Recognition of a bacterial transposase by an antibody Fv

The target was a bacterial transposase, or possibly one domain of it, with this sequence: MPLSFDNLRKGKKYSMRNYDEVFDFQVMEIPEEGVFKVKDLNTLEVYLLNDLLQYGKGKDFDLNEL

The starting binder was an antibody Fv, numbered here sequentially along each chain: VH: EVQLVESGGGLVQPGGSLRLSCAASGFTDDKYYIHWVRQAPGKGLEWVASIVTFTGVTYYADSVKGRFTISADTSKNTAYLQMNSLRAEDTAVYYCARQPFYPYYGPGGGMDYWGQGTLVTVSS VL: DIQMTQSPSSLSASVGDRVTITCRASQSYGIYVAWYQQKPGKAPKLLIYSNDKLQSGVPSRFSGSRSGTDFTLTISSLQPEDFATYYCQQRHYRTITFGQGTKVEIK

In silico complex, binder last:
Amino acid sequence: MPLSFDNLRKGKKYSMRNYDEVFDFQVMEIPEEGVFKVKDLNTLEVYLLNDLLQYGKGKDFDLNEL
Amino acid sequence: EVQLVESGGGLVQPGGSLRLSCAASGFTDDKYYIHWVRQAPGKGLEWVASIVTFTGVTYYADSVKGRFTISADTSKNTAYLQMNSLRAEDTAVYYCARQPFYPYYGPGGGMDYWGQGTLVTVSS
Amino acid sequence: DIQMTQSPSSLSASVGDRVTITCRASQSYGIYVAWYQQKPGKAPKLLIYSNDKLQSGVPSRFSGSRSGTDFTLTISSLQPEDFATYYCQQRHYRTITFGQGTKVEIK
């Protein structure tokens, strides 16, 4: 079962799959409850995790701790 | 009333630098995106960069990545666009625009407030 | 990388006409589109967000819809103040893309 966003913790690393794309990231900050500033482990770019889901979760959605 | 005012445009030689400012006033909340959107003379709209104000997270168009830096000073309600290594194709009117923060206001929000624009001319 | 193709590039219409402008995205999932009106020398003005939600202060003759990858702005009865250029805008992850624009002119 995918983790919910409530389970994410600062400093921990996770993998998210959606629409055949995989994002491996580390949570760097939680500026507000439910808002996650992350660093991508592959590209080293920083983004809001929340911005990756603005168009919804696909049938293949998954979220696990690494 | 929300108001955005751009400043800092002007004439600059290729390879030069300019810093644009976007001063915001009238906000009832402090959580939003600020976008820079440019329009070359006679052309359409082109997104340049974004900042999520209270988080400091930034996004850039490929055409400006590495040359432009967006930032914000929340104590002054002002966003900035530092433009380095300017090229002729950067000539445009630059608008700043606000978008409500997606996680609070739902997906698919639009840019609901725009400044008047500031002209940047890059001429050799 | 999502491509947005806006059509038509221009159109001529009379006051009272029904006008339809379309943006087609290269992908069908997870896309929200906003629509803007721009008059010469002015900043764009938001009309529609989230595909079909009318921005505050925008007349109800404006509406938006989606069918698959086709996103449509409709003006049900064109008014003199509606002669302008219209842009669609979408976001894919961290990238924002505008359509090329549609100029609506007086016939």

The site centred on a target strand carrying E45, Y47 and L48 and a short helix spanning N50 to L52. Around these lay the loop from P31 to F36, the loop from L53 to Y55, and a patch formed by Y19, E21 and F23. Below, binder residues are marked heavy-chain or light-chain, and unmarked residues belong to the target. All structures and binding effects were predicted rather than measured, and may be mistaken.

The first candidate carried heavy-chain Y59F+Y102W. Heavy-chain Y59 had rested against Y47 and D51, hydrogen bonding to D51 and the L48 backbone, while heavy-chain Y102 had touched N50 and Q54 and bonded to the L53 backbone. The model estimated that the pair greatly diminished binding relative to the start, which remained the baseline. No reliable bound structure emerged. Losing the hydroxyl groups was a plausible cause, as was the bulk of tryptophan.

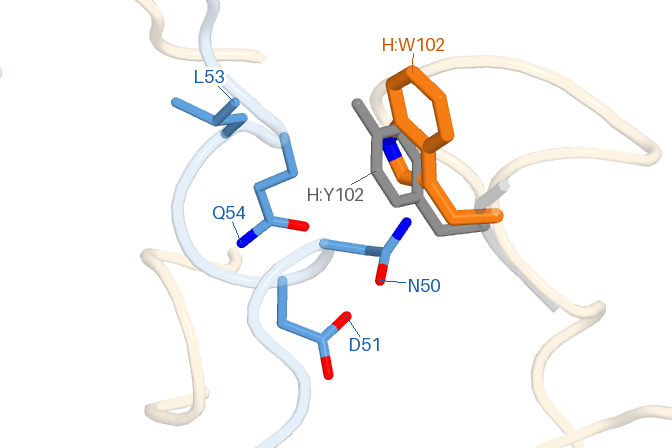
Heavy-chain Y102W is laid onto the earlier pose, with the old side chain gray, the new one orange, and target N50, D51, L53 and Q54 blue. Throughout, dashed lines are the polar contacts of just the one model drawn; the text goes by what most predictions agree on, which may be fewer bonds.

Heavy-chain V57Y replaced a valine nestled against K37, Y47 and L48. Judged against the baseline, it was predicted to weaken binding and was dropped. The tyrosine met N42 in a shifted pose, and heavy-chain T55 lost its contacts with P31 and K37. The ring was probably too large for the valine's place.

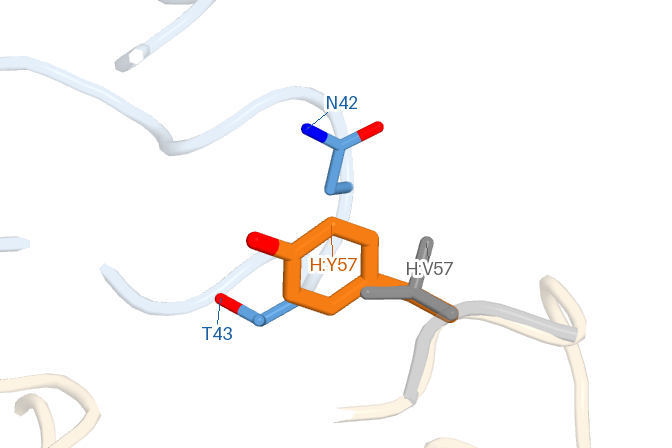
Heavy-chain V57Y is shown near target N42 and T43, with the old binder laid onto the new pose.

Heavy-chain F54L+Y104F altered residues that both met E32, the first by packing and the second by a hydrogen bond. The computed verdict was a large loss in affinity, and the baseline stood. The complex could not be placed with confidence, so a weakened hold on the E32 loop was only a conjecture.

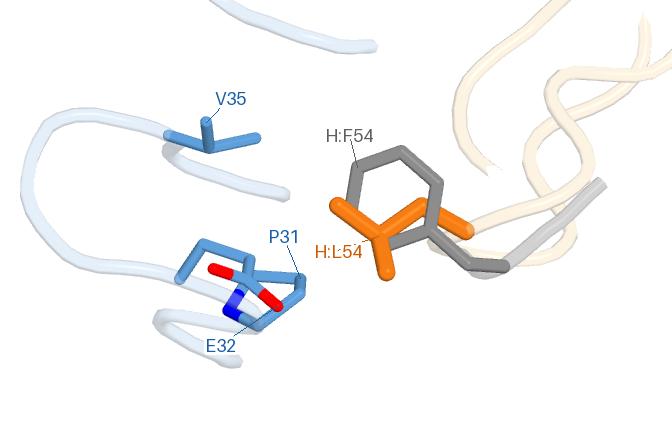
Heavy-chain F54L is laid onto the earlier pose beside target P31, E32 and V35.

Light-chain G30Y put a ring where glycine had grazed Y55. With it introduced, predicted affinity held steady, and the swap was not kept. The tyrosine also only grazed Y55, and a new contact between light-chain I31 and Y55 apparently added little.

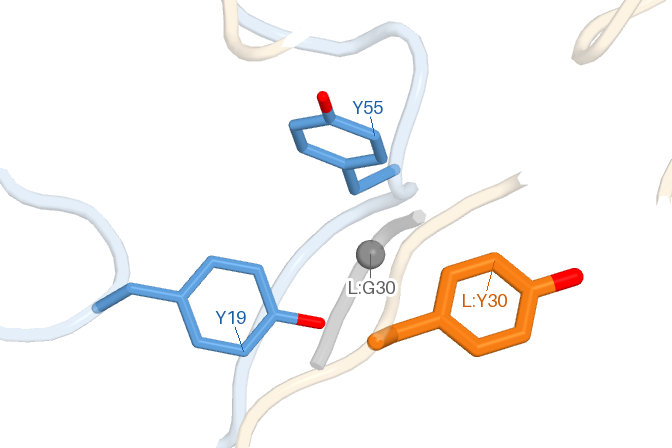
Light-chain G30Y is shown with target Y19 and Y55.

Heavy-chain P107G removed a CDR-H3 proline that had brushed Q54. In silico, it raised affinity, and this candidate became the baseline. The glycine only skimmed D51 and Q54, but heavy-chain F101 now reached N50, heavy-chain P103 met G34, and heavy-chain Y104 hydrogen bonded to D6, although heavy-chain T55 left P31. Proline restricts the backbone, so glycine probably let the loop settle more closely onto the target.

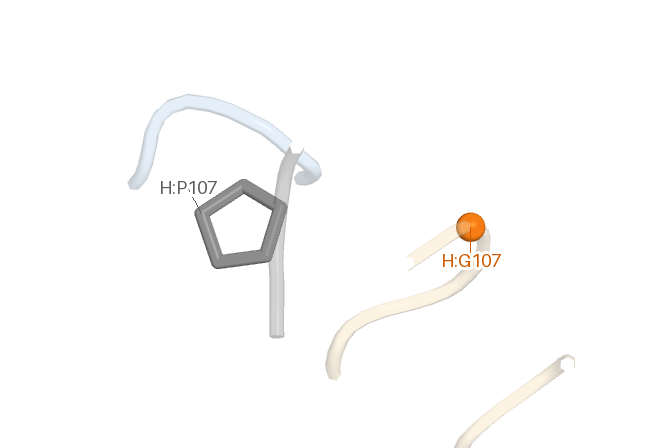
Heavy-chain P107G is shown with the old binder laid onto the new pose and no target residue near enough to draw.

Heavy-chain T55I+Y102F changed a threonine lying against L48 and a tyrosine that by now only brushed N50. Given these swaps, the model expected unaltered binding, and neither was retained. Isoleucine touched P31, K37 and L48, while phenylalanine stayed marginal. Heavy-chain Y105 gained L53 and heavy-chain F54 lost E32, so gains and losses may have cancelled.

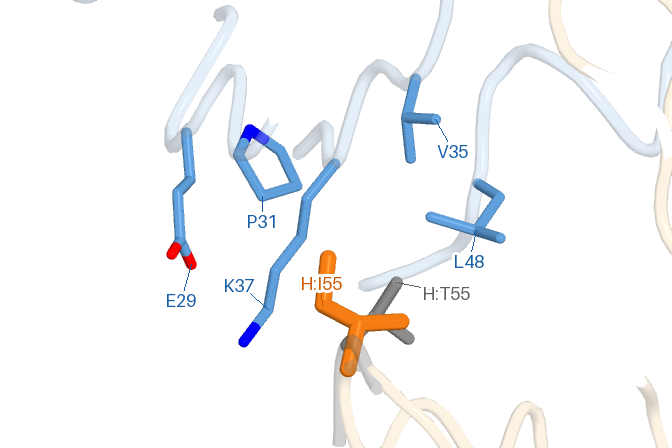
Heavy-chain T55I is shown among target P31, V35, K37 and L48.

Light-chain Y93R replaced a tyrosine that lay against E21, F23 and L52, hydrogen bonding to E21 and, through backbone, to Q54. The model estimated no real change in binding, and tyrosine stayed. Arginine formed a salt bridge with E21 and still touched F23 and L52, suggesting that its charged tip and long aliphatic stem stood in for the hydroxyl and ring.

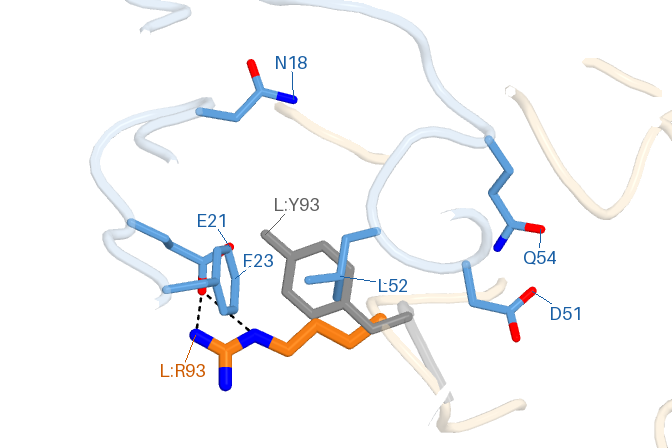
Light-chain Y93R is shown with target E21, F23, L52 and Q54.

The next candidate combined heavy-chain F101G + light-chain R94N. The phenylalanine had covered V35, L48 and N50, and the arginine had paired with E45 while leaning on Y47. Against the baseline, predicted binding was diminished, and the pair was discarded. Glycine made no lasting contact, asparagine merely brushed Y47, and CDR-H3 lost contacts at G34 and D6. Either the missing ring or the missing salt bridge could have been responsible.

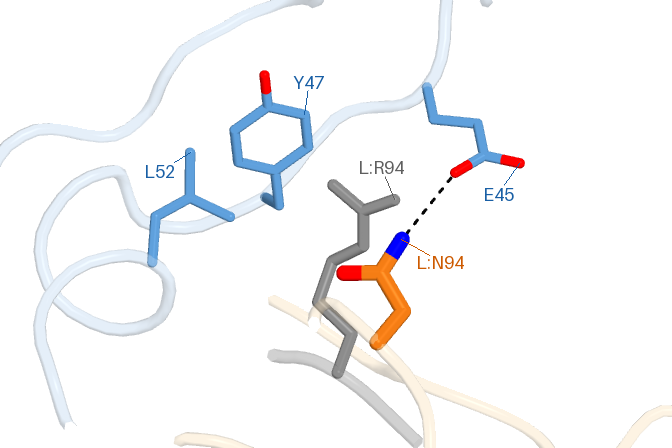
Light-chain R94N is shown with target E45, Y47 and L52.

Heavy-chain Y59V+Y104L exchanged the tyrosine at Y47, L48 and D51 and another that now hydrogen bonded to D6, lay along E33 and G34, and paired backbone to backbone with G34. The prediction read as a loss in affinity, leaving the baseline in place. Valine had no stable contact, leucine only skimmed L53, and heavy-chain Y33 stopped packing against D51. These aliphatic side chains presumably lacked the reach and polarity of tyrosine.

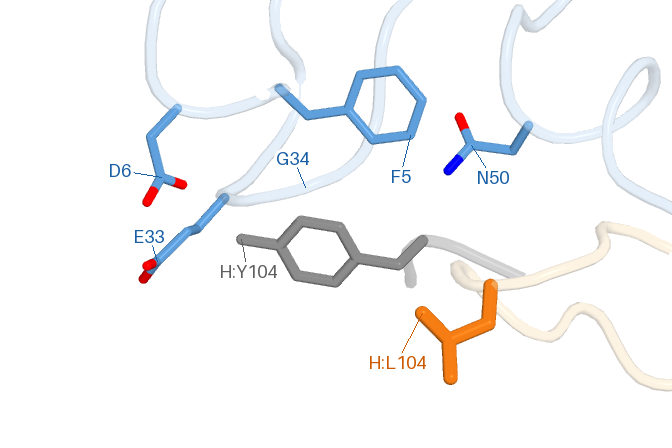
Heavy-chain Y104L is shown with target F5, D6, E33, G34 and N50.

Heavy-chain T55V+G108R changed the threonine beside L48 and a glycine with no regular partner. With both introduced, computed affinity rose, and they joined the baseline. Valine touched P31 as well as L48, and arginine hydrogen bonded to the Q54 backbone, while heavy-chain F54 lost E32. Since isoleucine had earlier reached P31 without a net gain, the arginine may have mattered more, but neither swap was tested alone.

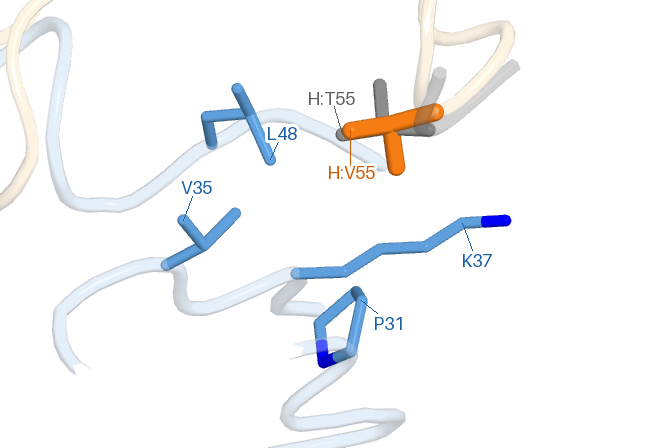
Heavy-chain T55V is shown among target P31, V35, K37 and L48.

Heavy-chain Y59F+Y105P altered the tyrosine bonded to L48 and D51 and another resting on L53. In silico, the pair lowered affinity sharply and was rejected. Phenylalanine made only faint contact with D51, proline met Q54, and CDR-H3 lost packing at F5, G34 and V35. The missing hydroxyl probably removed an anchor, though proline may also have distorted the loop.

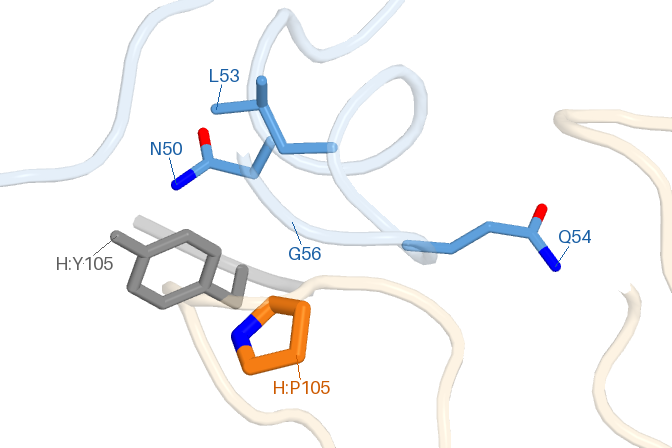
Heavy-chain Y105P is shown with target N50, L53, Q54 and G56.

In heavy-chain F54L + light-chain Y93A, the outgoing phenylalanine now lay on V35, and the tyrosine still engaged E21, F23, L52 and Q54. Given this pair, the model expected much weaker binding, so it was set aside. Leucine found no steady partner, and alanine only brushed D51 and L52. Shrinking both rings likely loosened separate edges of the interface at once.

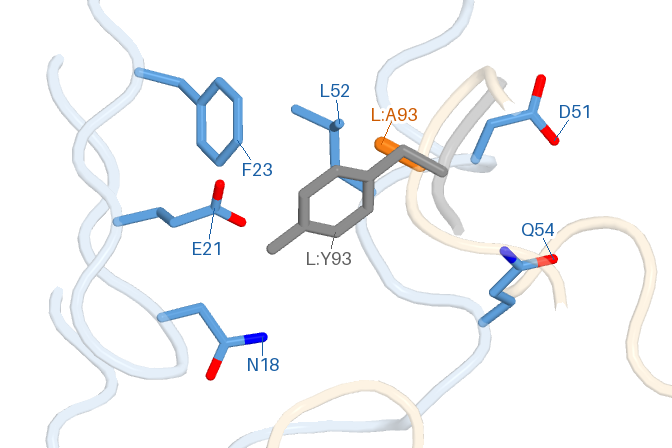
Light-chain Y93A is shown with target E21, F23, D51 and L52.

Heavy-chain G107P + light-chain R94K restored proline where glycine skimmed D51 and Q54, and replaced the arginine at E45 and Y47. The model estimated diminished binding, and the baseline was kept. Proline pressed on Q54, and CDR-H3 added contacts with E33 and V35. Lysine preserved the salt bridge but lost Y47. Renewed loop stiffness would fit the earlier result for glycine, and losing arginine's flat guanidinium group may have added to the cost.

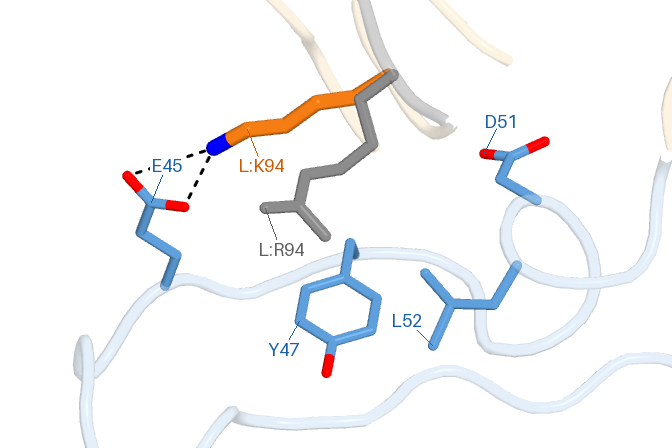
Light-chain R94K is shown with target E45, Y47, D51 and L52.

Light-chain G30P+Y32I changed a glycine with a backbone hydrogen bond to Y55 and a tyrosine lying against that same residue. Judged against the baseline, the pair conferred improved predicted binding and was carried forward. Proline met Y19, isoleucine touched Q54 and Y55, and light-chain Y29 gained Y55, although light-chain R91 lost a backbone hydrogen bond there. Closer nonpolar packing around the target's tyrosines plausibly outweighed the lost bonds, with each swap's share unknown.

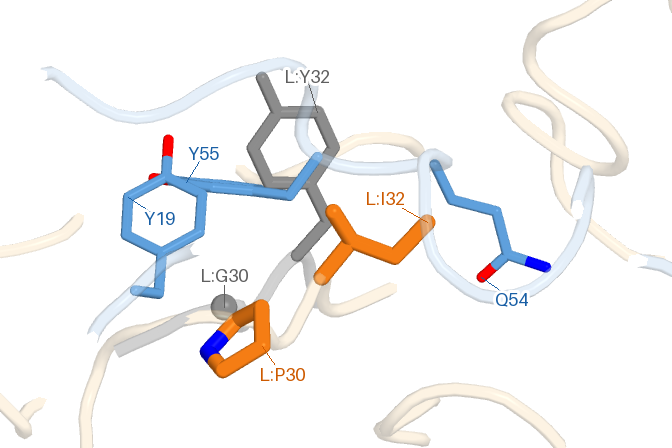
Light-chain G30P+Y32I is shown with target Y19, Q54 and Y55.

Heavy-chain T53V + light-chain Y29T replaced a threonine without lasting contacts and a tyrosine touching Y19 and Y55. The prediction suggested no real difference, and neither was adopted. Neither new side chain engaged the target, but light-chain P30 took up Y55 and heavy-chain F54 regained E32, perhaps compensating for the ring.

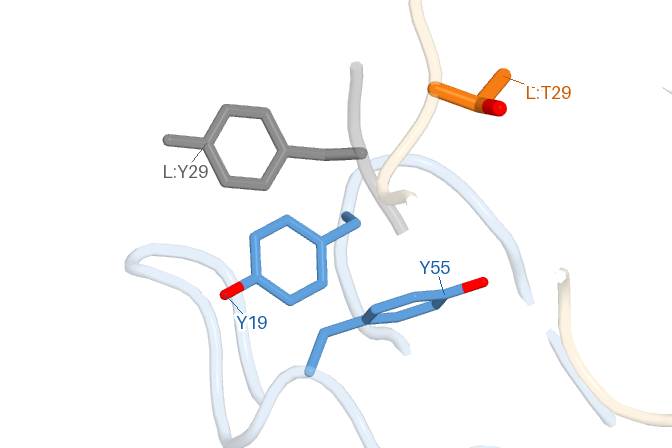
Light-chain Y29T is shown with target Y19 and Y55.

Heavy-chain Y105F + light-chain Y93N changed one tyrosine that now only grazed N50, L53 and Q54, and another that bonded to E21 and covered F23 and L52. With these introduced, modelled affinity held steady, and the baseline stood. Phenylalanine rested on L53, while asparagine kept L52 and made hydrogen bonds with Q54 and Y55. Light-chain H92 took over bonding to E21, which may explain why the smaller residue was tolerated.

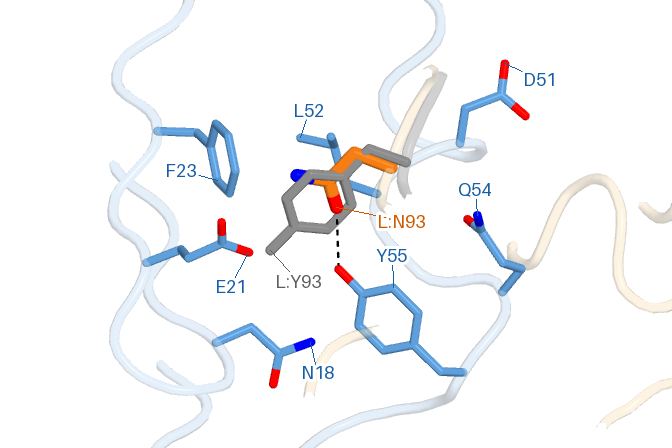
Light-chain Y93N is shown with target E21, F23, L52, Q54 and Y55.

Heavy-chain F54I+F101G replaced rings that both touched V35, the latter also meeting L48 and N50. In silico, affinity fell steeply, and the pair was dropped. Neither replacement held a contact, and heavy-chain V52 and V57 both came away from L48. New contacts at K37 and Y55 apparently could not offset the loosened hydrophobic centre.

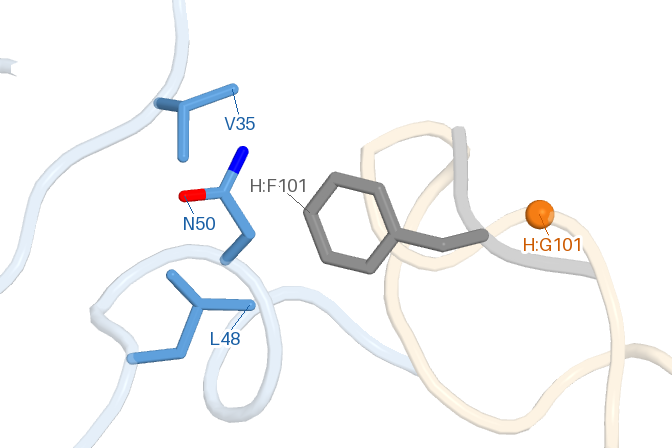
Heavy-chain F101G is shown with target V35, L48 and N50.

The best design carried heavy-chain T55V+P107G+G108R and light-chain G30P+Y32I. It was predicted to bind far better than the start, with a confidently modelled interface, and had this sequence: VH: EVQLVESGGGLVQPGGSLRLSCAASGFTDDKYYIHWVRQAPGKGLEWVASIVTFVGVTYYADSVKGRFTISADTSKNTAYLQMNSLRAEDTAVYYCARQPFYPYYGGRGGMDYWGQGTLVTVSS VL: DIQMTQSPSSLSASVGDRVTITCRASQSYPIIVAWYQQKPGKAPKLLIYSNDKLQSGVPSRFSGSRSGTDFTLTISSLQPEDFATYYCQQRHYRTITFGQGTKVEIK

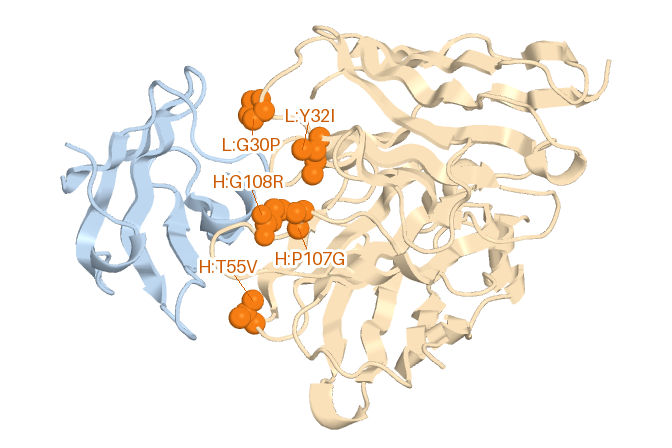
The whole final complex is shown with the target pale blue, the binder pale orange, and side chains that differ from the start as orange spheres.

Overall, the predictions favored hydrophobic cover over V35 and L48, with phenylalanine at heavy-chain 54 and 101 and compact valines at heavy-chain 52, 55 and 57. They also favored polar partners for the surrounding acids: heavy-chain Y33, heavy-chain Y59 and light-chain R91 at D51, heavy-chain Y104 at D6, heavy-chain K31 at E32, and light-chain R94 at E45. Most of these preferences rested on paired swaps or on contacts alone. Light-chain 93 accepted tyrosine, arginine or asparagine, all capable of side-chain hydrogen bonds.

The predicted gains came from flexible glycine at heavy-chain 107, valine and arginine together at heavy-chain 55 and 108, and proline and isoleucine together at light-chain 30 and 32. The predictions argued against a bulky ring at heavy-chain 57 and proline at heavy-chain 107. They also disfavored every combination that removed the hydroxyl of heavy-chain Y59 or Y104, the ring of heavy-chain F54 or F101, or the guanidinium of light-chain R94.